The target is UPF0122 protein GX864_03605, from the Terrabacteria group.

Target sequence: MEEIILLNELYDYYGELLTEKQRFYFEKYYFENLTMQEIAEIESVSKNAVSKQLDTIVKKLKDYEDKLKLKNKKENIRKIINKLDQEVQEEIEKHL

Starting minibinder sequence: SVMRFKEAYFQAIVEAIDEFEEEVKRAGKGDERGHEEARRRLQENVEREEERFRRLAAGDPRLEKAARTVKNMIEKALPETADEIIREN

Predicted starting complex, target first:
């Protein structure tokens, strides 16, 4: 469960940095629940090739977060916002 | 926003899983009827959340797509998550 939640978040931040083909593989497998075999048939490649592509894509998404820290920064900003009084929180949330 | 909608949806499912884990712990190892009832309640709770978020998304195509995406991801991951919890408790 934690892995799919993480991958969804990373894809929201960094999916545009992937190639069109990489986005195709990721979305078919994770968002549309195609099996690796079904993707392999569509792309005319082996199941093992699909598995390696998906591993590469996941690694890329995690590497983008390691370098850019957009998820981490948003989480830290949320923690700071939560310490503020309610009126200030509501005003800040309008702009996020 | 679409991100906050997905966050709320995932959080609701995590809470259902936490309740399932507590039920499995209370039943204890070897209580197969208790584990089966916990699985049944987990499925019911997940289906209830799926319907709730489907209704919240109604009329907004971006949220409707987000709800379908989260539903699909949960359905794929939930069986293994439930199996792990039972194995470990």
């Amino acid at each position: 469960m934690e892995e799919i939640i993480l991958l969804n978040e990373l894809y929201d931040y960094y999916g545009e940095l992937l190639t069109e083909k990489q986005r195709f593989y990721f979305e078919k497998y994770y968002f549309e629940n195609l099996t690796m075999q079904e993707i392999a048939e569509i792309e005319s490649v082996s199941k093992n090739a699909v598995s390696k592509q998906l591993d590469t894509i996941v690694k890329k998404l995690k590497d983008y977060e390691d370098k850019l820290k957009l998820k981490n920064k948003k989480e830290n900003i949320r923690k700071i916002i939560n310490k503020l009084d309610q009126e200030v929180q509501e005003e800040i949330e309008k702009h996020l | 926003s679409v991100m906050r909608f997905k966050e709320a949806y995932f959080q609701a499912i995590v809470e259902a899983i936490d309740e399932f884990e507590e039920e499995v712990k209370r039943a204890g190892k070897g209580d197969e009827r208790g584990h089966e009832e916990a699985r049944r309640r987990l499925q019911e709770n997940v289906e209830r959340e799926e319907e709730r978020f489907r209704r919240l998304a109604a009329g907004d195509p971006r949220l409707e797509k987000a709800a379908r995406t989260v539903k699909n991801m949960i359905e794929k991951a939930l069986p293994e998550t439930a199996d792990e919890i039972i194995r470990e408790n």

Every structure and every effect on binding described here comes from computation rather than experiment.

The first variant puts arginine in place of Lys76, in the binder's third helix, and predicted affinity for the target improves greatly. The lysine lies against the target's Tyr29 and Asn33 and hydrogen-bonds to the Tyr29 backbone. Arginine keeps these contacts and also bonds to the backbone of Asn33 and Leu34, probably because its broad guanidinium group can serve several carbonyls at once. Elsewhere, the binder's Met3 comes to rest against the target's Asp12. This variant becomes the current lead.

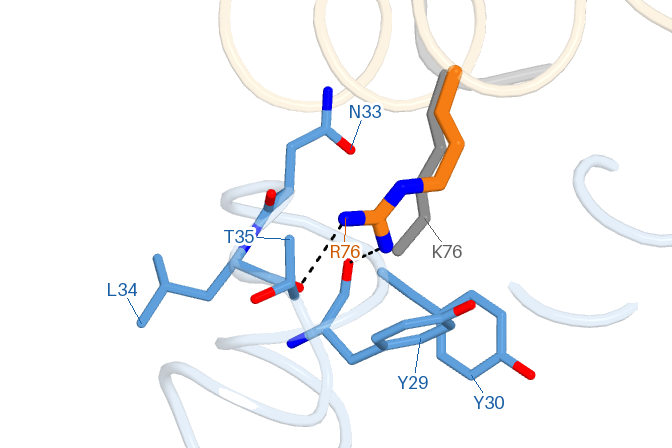
Arginine in place of Lys76, near the target's Tyr29, Asn33 and Leu34, with the old side chain gray, the new one orange and target residues blue. These views use one predicted model apiece and draw its polar contacts as dashes; the text follows the consensus of the predictions, so the two can differ.

With asparagine in place of Met3, in the binder's first helix, predicted binding strength is far lower than for the current lead. Methionine reaches the target's Asp12, Tyr13 and Lys74, and a short, polar amide may be unable to cover that surface. The variant cannot be placed reliably on the target, so its own contacts are unknown.

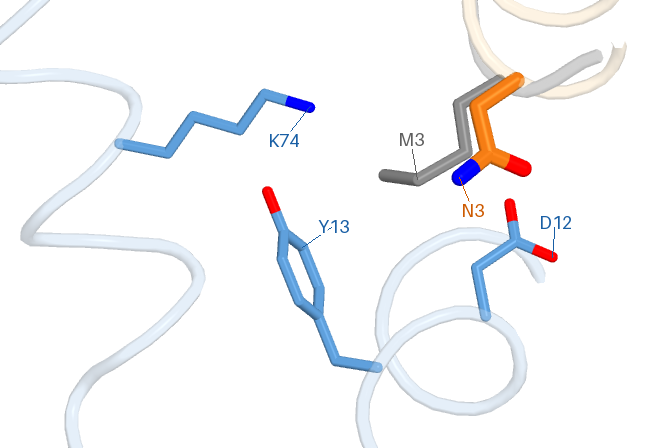
Asparagine in place of Met3, with the target's Asp12, Tyr13 and Lys74.

Carrying methionine in place of Phe10, also in the first helix, the modelled complex appears much less stable than the current lead's. The phenyl ring sits against the target's Ile5 and Asn8, whereas the variant finds no dependable binding position. Methionine is hydrophobic too, which suggests that the ring's flat, rigid shape matters here.

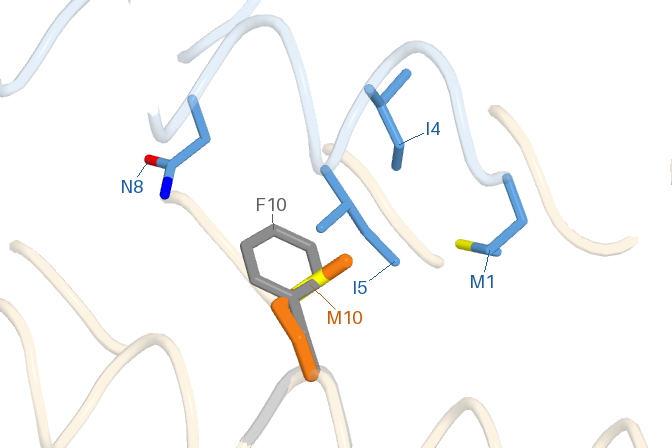
Methionine in place of Phe10, overlaid on the earlier design's pose, near the target's Ile5 and Asn8.

Given tyrosine in place of Asn72, in the third helix, the model expects greatly diminished binding. Asparagine hydrogen-bonds to the backbone of the target's Phe31, while its own backbone bonds to the target's Asn33. The variant's placement is uncertain, but a bulky ring may not fit where the two chains approach so closely.

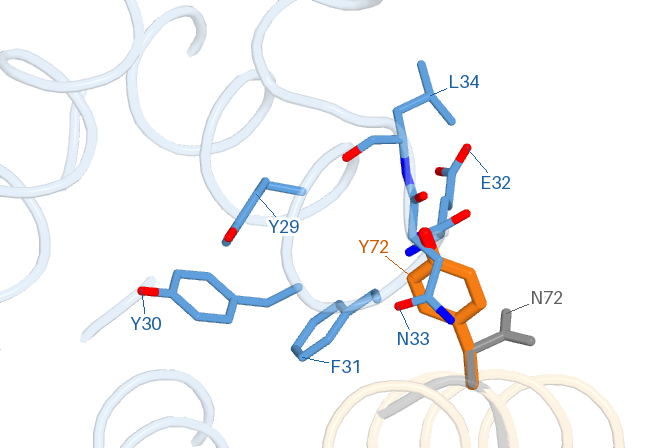
Tyrosine in place of Asn72, overlaid on the earlier design's pose, near the target's Phe31 and Asn33.

A variant with threonine in place of Phe10 and glutamate in place of Asn72 is predicted to engage the target far less strongly than the current lead. No trustworthy arrangement of the complex emerges. Threonine offers little surface to the target's Ile5, and glutamate's charged side chain cannot donate a hydrogen bond to the target's Phe31 carbonyl. Either substitution could be responsible.

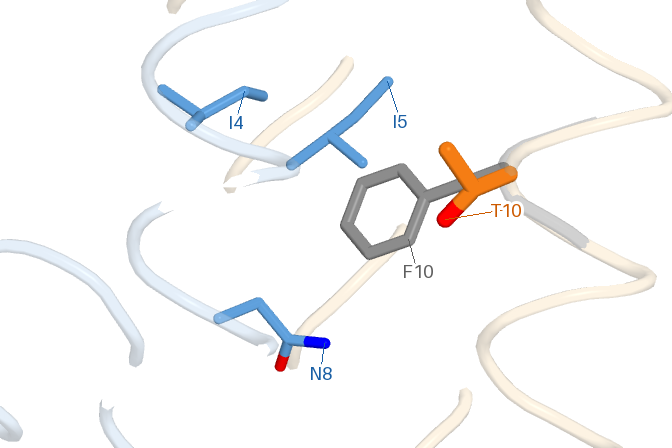
Threonine in place of Phe10, overlaid on the earlier design's pose, with the target's Ile4, Ile5 and Asn8.

With phenylalanine in place of Leu78, in the third helix, the modelled interface is plausibly much less stable. Leucine only grazes the target's Met1, yet the variant has no well-defined binding position. So slight a contact does not explain the loss, though the larger ring might disturb the binder's own packing.

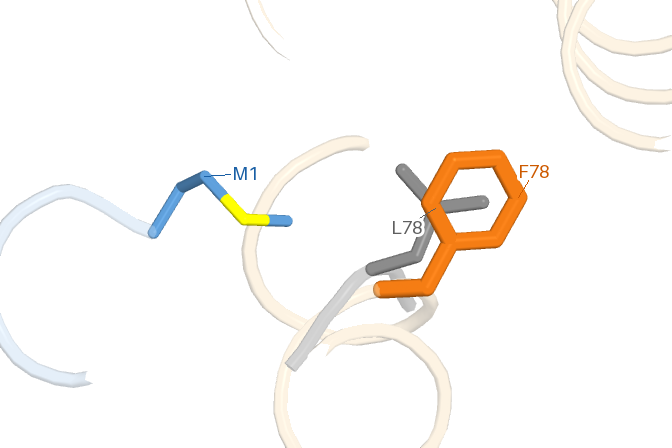
Phenylalanine in place of Leu78, overlaid on the earlier design's pose, beside the target's Met1.

With histidine in place of Met73, predicted affinity is sharply reduced. From the third helix, methionine nestles among the target's Ile4, Asn8, Tyr30 and Phe31, a largely nonpolar patch well suited to a flexible hydrophobic chain. Histidine's polarity is probably a poor match, and the model cannot settle on how this variant binds.

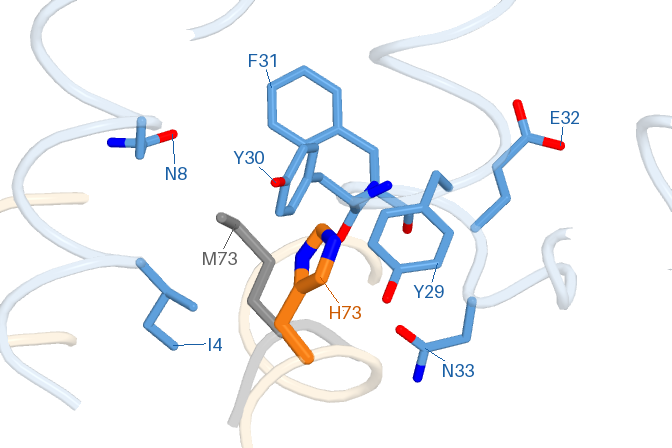
Histidine in place of Met73, overlaid on the earlier design's pose, among the target's Ile4, Asn8, Tyr30 and Phe31.

For alanine in place of Arg4, in the first helix, computed binding strength falls far below that of the current lead. Here arginine merely brushes the target's Arg78, and alanine makes no lasting contact, which hardly accounts for the drop. In the starting design, however, Arg4 forms a salt bridge with the target's Glu93, so its charge may still matter.

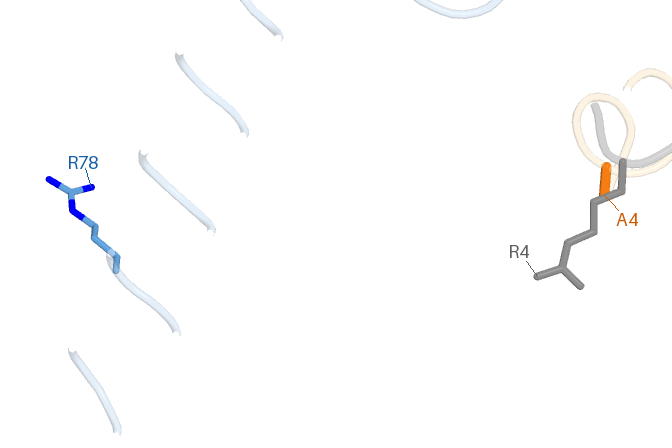
Alanine in place of Arg4, with the target's Arg78.

Carrying serine in place of Ile17, further along the first helix, the modelled complex appears more stable than the current lead's. Isoleucine lies against the target's Met1. Serine gives up that contact, but the binder's Leu78 now presses against Met1. The smaller side chain may let the target's N-terminus settle closer to the third helix. This variant, which retains Arg76, becomes the current lead.

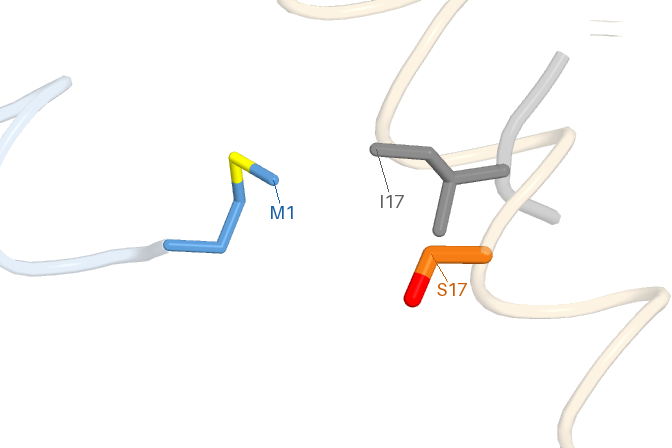
Serine in place of Ile17, near the target's Met1.

Given tryptophan in place of Arg76, the model expects much weaker binding and offers no reliable placement. Arginine hydrogen-bonds to the backbone of the target's Tyr29, Asn33 and Leu34. Tryptophan has just one side-chain donor, fixed in a large ring, and presumably cannot reproduce that network.

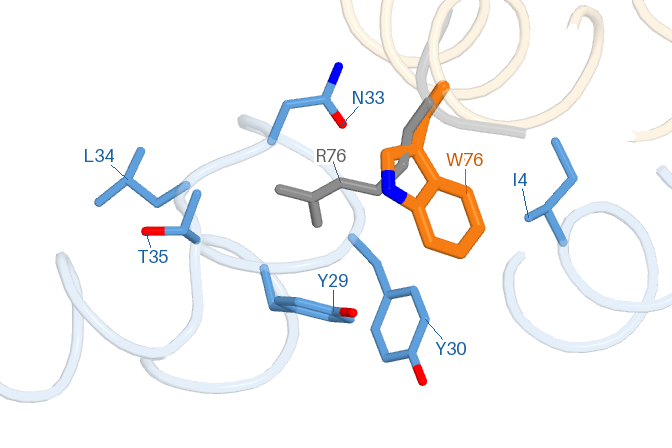
Tryptophan in place of Arg76, near the target's Tyr29, Asn33 and Leu34.

Combining arginine in place of Met3 with methionine in place of Phe10 gives a binder predicted to engage the target far less strongly than the current lead. Position 3 keeps the target's Tyr13 but loses Asp12, while position 10 keeps the target's Ile5 and Asn8 but loses Ile4. The binder's Arg76 gains a hydrogen bond to the target's Asn33, evidently without compensating. Methionine at position 10 is already unfavorable alone on an earlier lead, so arginine's share is unclear.

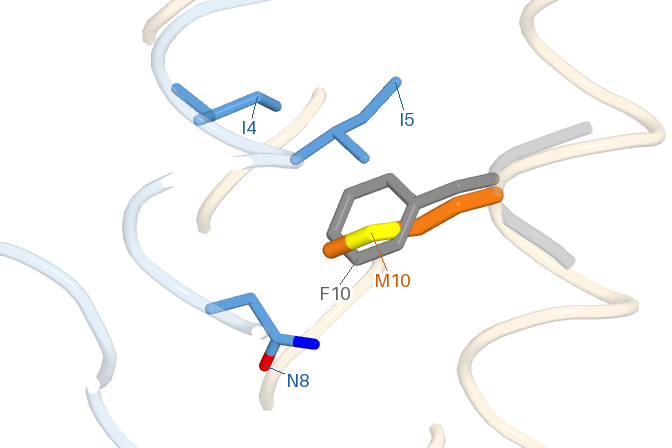
Methionine in place of Phe10, with the target's Ile4, Ile5 and Asn8.

With alanine in place of Val14, in the first helix, the predicted interface is plausibly less stable. Valine lightly touches the target's Met1 and Ile5, and alanine holds on to neither. Even marginal nonpolar contact may help fill this edge of the interface.

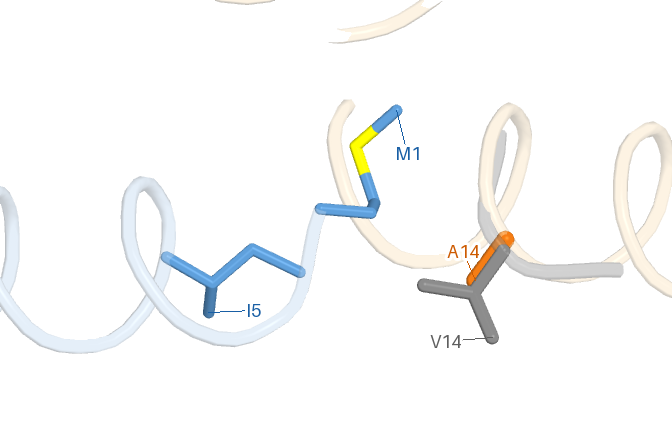
Alanine in place of Val14, near the target's Met1 and Ile5.

With isoleucine in place of Phe10 and threonine in place of Asn72, predicted affinity is greatly reduced, and the binding position becomes uncertain. Isoleucine lacks the ring that spans the target's Ile4, Ile5 and Asn8, and threonine may present its donor poorly to the target's Phe31 backbone. Both also branch close to the backbone, which helices tend to disfavor. Their effects cannot be separated.

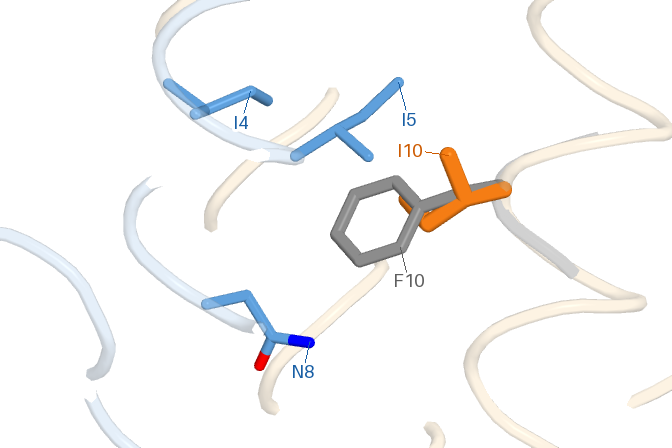
Isoleucine in place of Phe10, overlaid on the earlier design's pose, with the target's Ile4, Ile5 and Asn8.

For asparagine in place of Glu7 together with serine in place of Asn72, modelled binding strength seems lower than for the current lead. Glu7, in the first helix, lies near the like-charged Glu9 of the target but forms a salt bridge with the target's Arg78, and asparagine loses both interactions. Position 72 preserves its hydrogen bonds to the target's Phe31 and Asn33, and the binder's Arg76 adds one to Asn33. The missing salt bridge is a plausible cause, though neither substitution is tested alone.

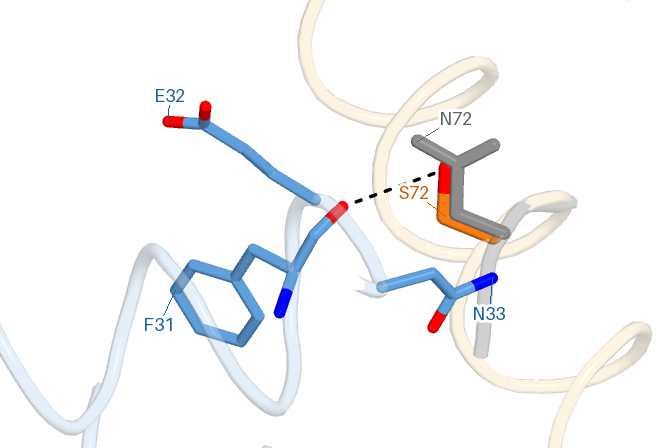
Serine in place of Asn72, with the target's Phe31, Glu32 and Asn33.

Carrying arginine in place of Thr69 and aspartate in place of Thr81, both in the third helix, the modelled complex appears more stable than the current lead's. Arginine keeps threonine's contact with the target's Phe31 and is long enough to form a salt bridge with the target's Glu27. Aspartate keeps the hydrogen bond to the backbone of the target's Met1 and now also lies against that residue, where a negative charge could suit the N-terminus. The binder's Asn72 also settles against Phe31. Either substitution may contribute, and both join Arg76 and Ser17 in the current lead.

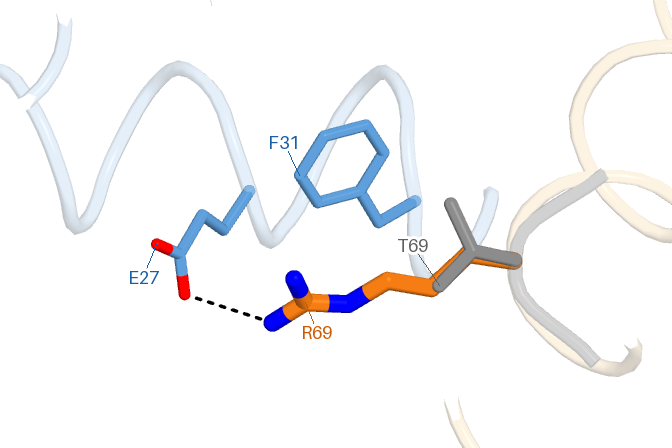
Arginine in place of Thr69, with the target's Glu27 and Phe31.

Given lysine in place of Glu80, in the third helix, the model expects essentially unaltered binding. Neither side chain makes sustained contact with the target, which probably explains why reversing the charge matters so little. The binder's Met3 picks up a contact with the target's Tyr13, but the current lead stays as it is.

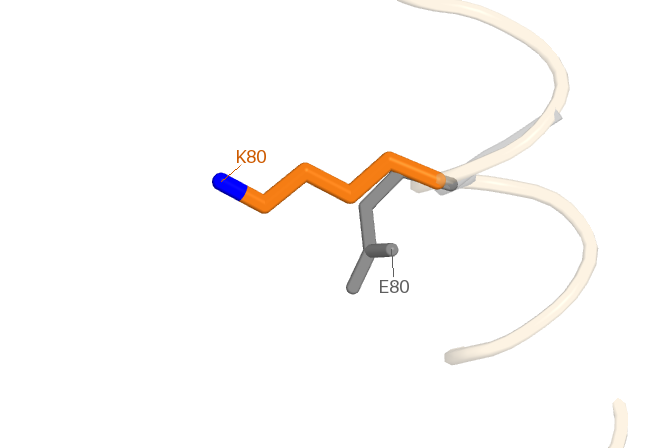
Lysine in place of Glu80, with no target residue close enough to be drawn.

The variant with tyrosine in place of Phe10 is predicted to engage the target much less strongly than the current lead. The ring still meets the target's Ile4, Ile5 and Asn8, and gains a hydrogen bond to Asn8. However, the binder's Met3 loses its contact with the target's Asp12, and the binder's Lys6 no longer lies against Asn8. Accommodating the hydroxyl may shift the first helix. Together with the other substitutions here, this suggests a site closely fitted to phenylalanine.

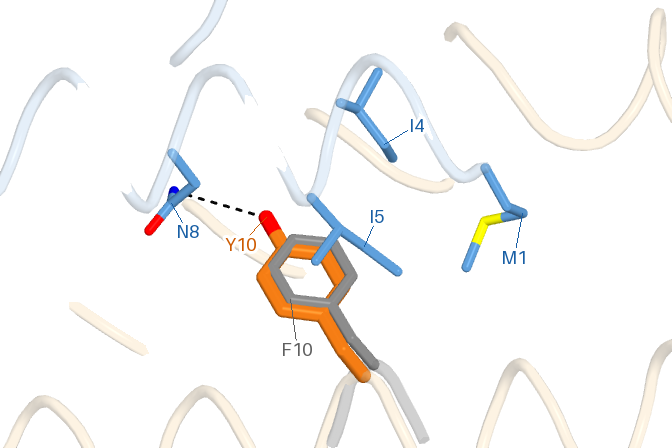
Tyrosine in place of Phe10, with the target's Met1, Ile4, Ile5 and Asn8.

With arginine in place of Met3 and glutamine in place of Met73, the predicted interface is plausibly far less stable. Arginine trades the target's Asp12 for Tyr13 and brings its positive charge near the target's Lys74. Glutamine hydrogen-bonds to the target's Asn8 and still touches Phe31, but loses Ile4 and Tyr30. Charge repulsion and lost nonpolar contact could both contribute.

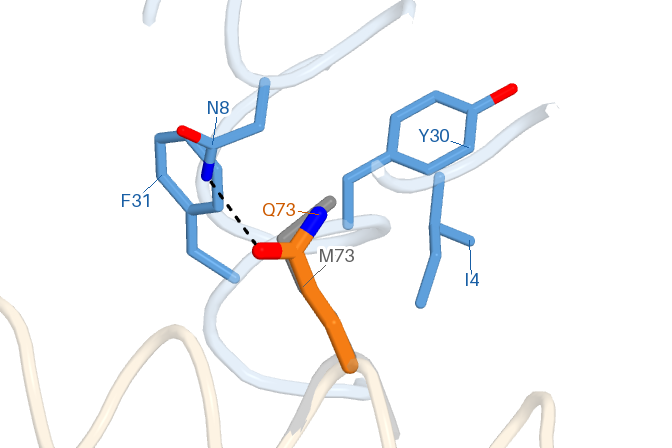
Glutamine in place of Met73, among the target's Ile4, Asn8, Tyr30 and Phe31.

The best design overall has serine in place of Ile17, arginine in place of Thr69, arginine in place of Lys76 and aspartate in place of Thr81. It is predicted to bind far more strongly than the starting design, and its interface is modelled with confidence.

Final sequence: SVMRFKEAYFQAIVEASDEFEEEVKRAGKGDERGHEEARRRLQENVEREEERFRRLAAGDPRLEKAARRVKNMIERALPEDADEIIREN

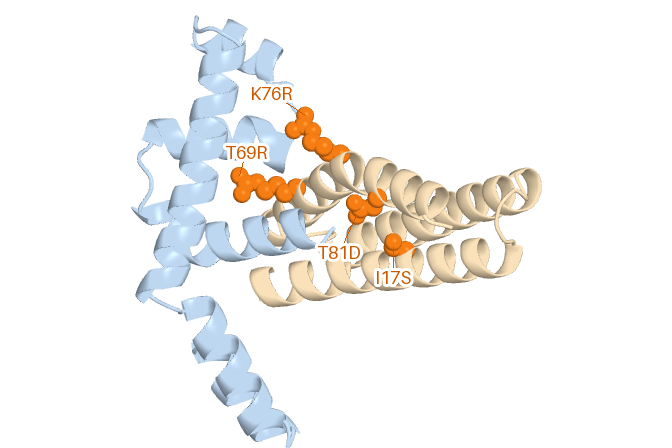
The final complex, with the target pale blue, the binder pale orange and the side chains that differ from the start shown as orange spheres.

Against this target, the predictions favor a nonpolar center supplied by the binder's first and third helices: phenylalanine at position 10 against the target's Ile4, Ile5 and Asn8, and methionine at 73 reaching the target's Tyr30 and Phe31. Beside it, they favor hydrogen-bond donors for the target's backbone, above all arginine at 76, along with a compact donor such as asparagine at 72. Around the target's Met1, the preferred binder has valine at 14, a small serine at 17 and leucine at 78. It keeps methionine at 3 and offers complementary charges, with Arg4, Lys6 and Glu7 facing the target's Glu93, Asp12 and Arg78. Arginine at 69, reaching the target's Glu27, and aspartate at 81 are favored as a pair, while position 80 tolerates either charge.

The predictions argue against replacing Phe10 even with tyrosine, putting polar or charged side chains at 3 or 73, trimming 4 or 14 to alanine, and adding aromatic bulk at 72, 76 or 78. They favor new hydrogen bonds and salt bridges when the existing nonpolar fit is preserved.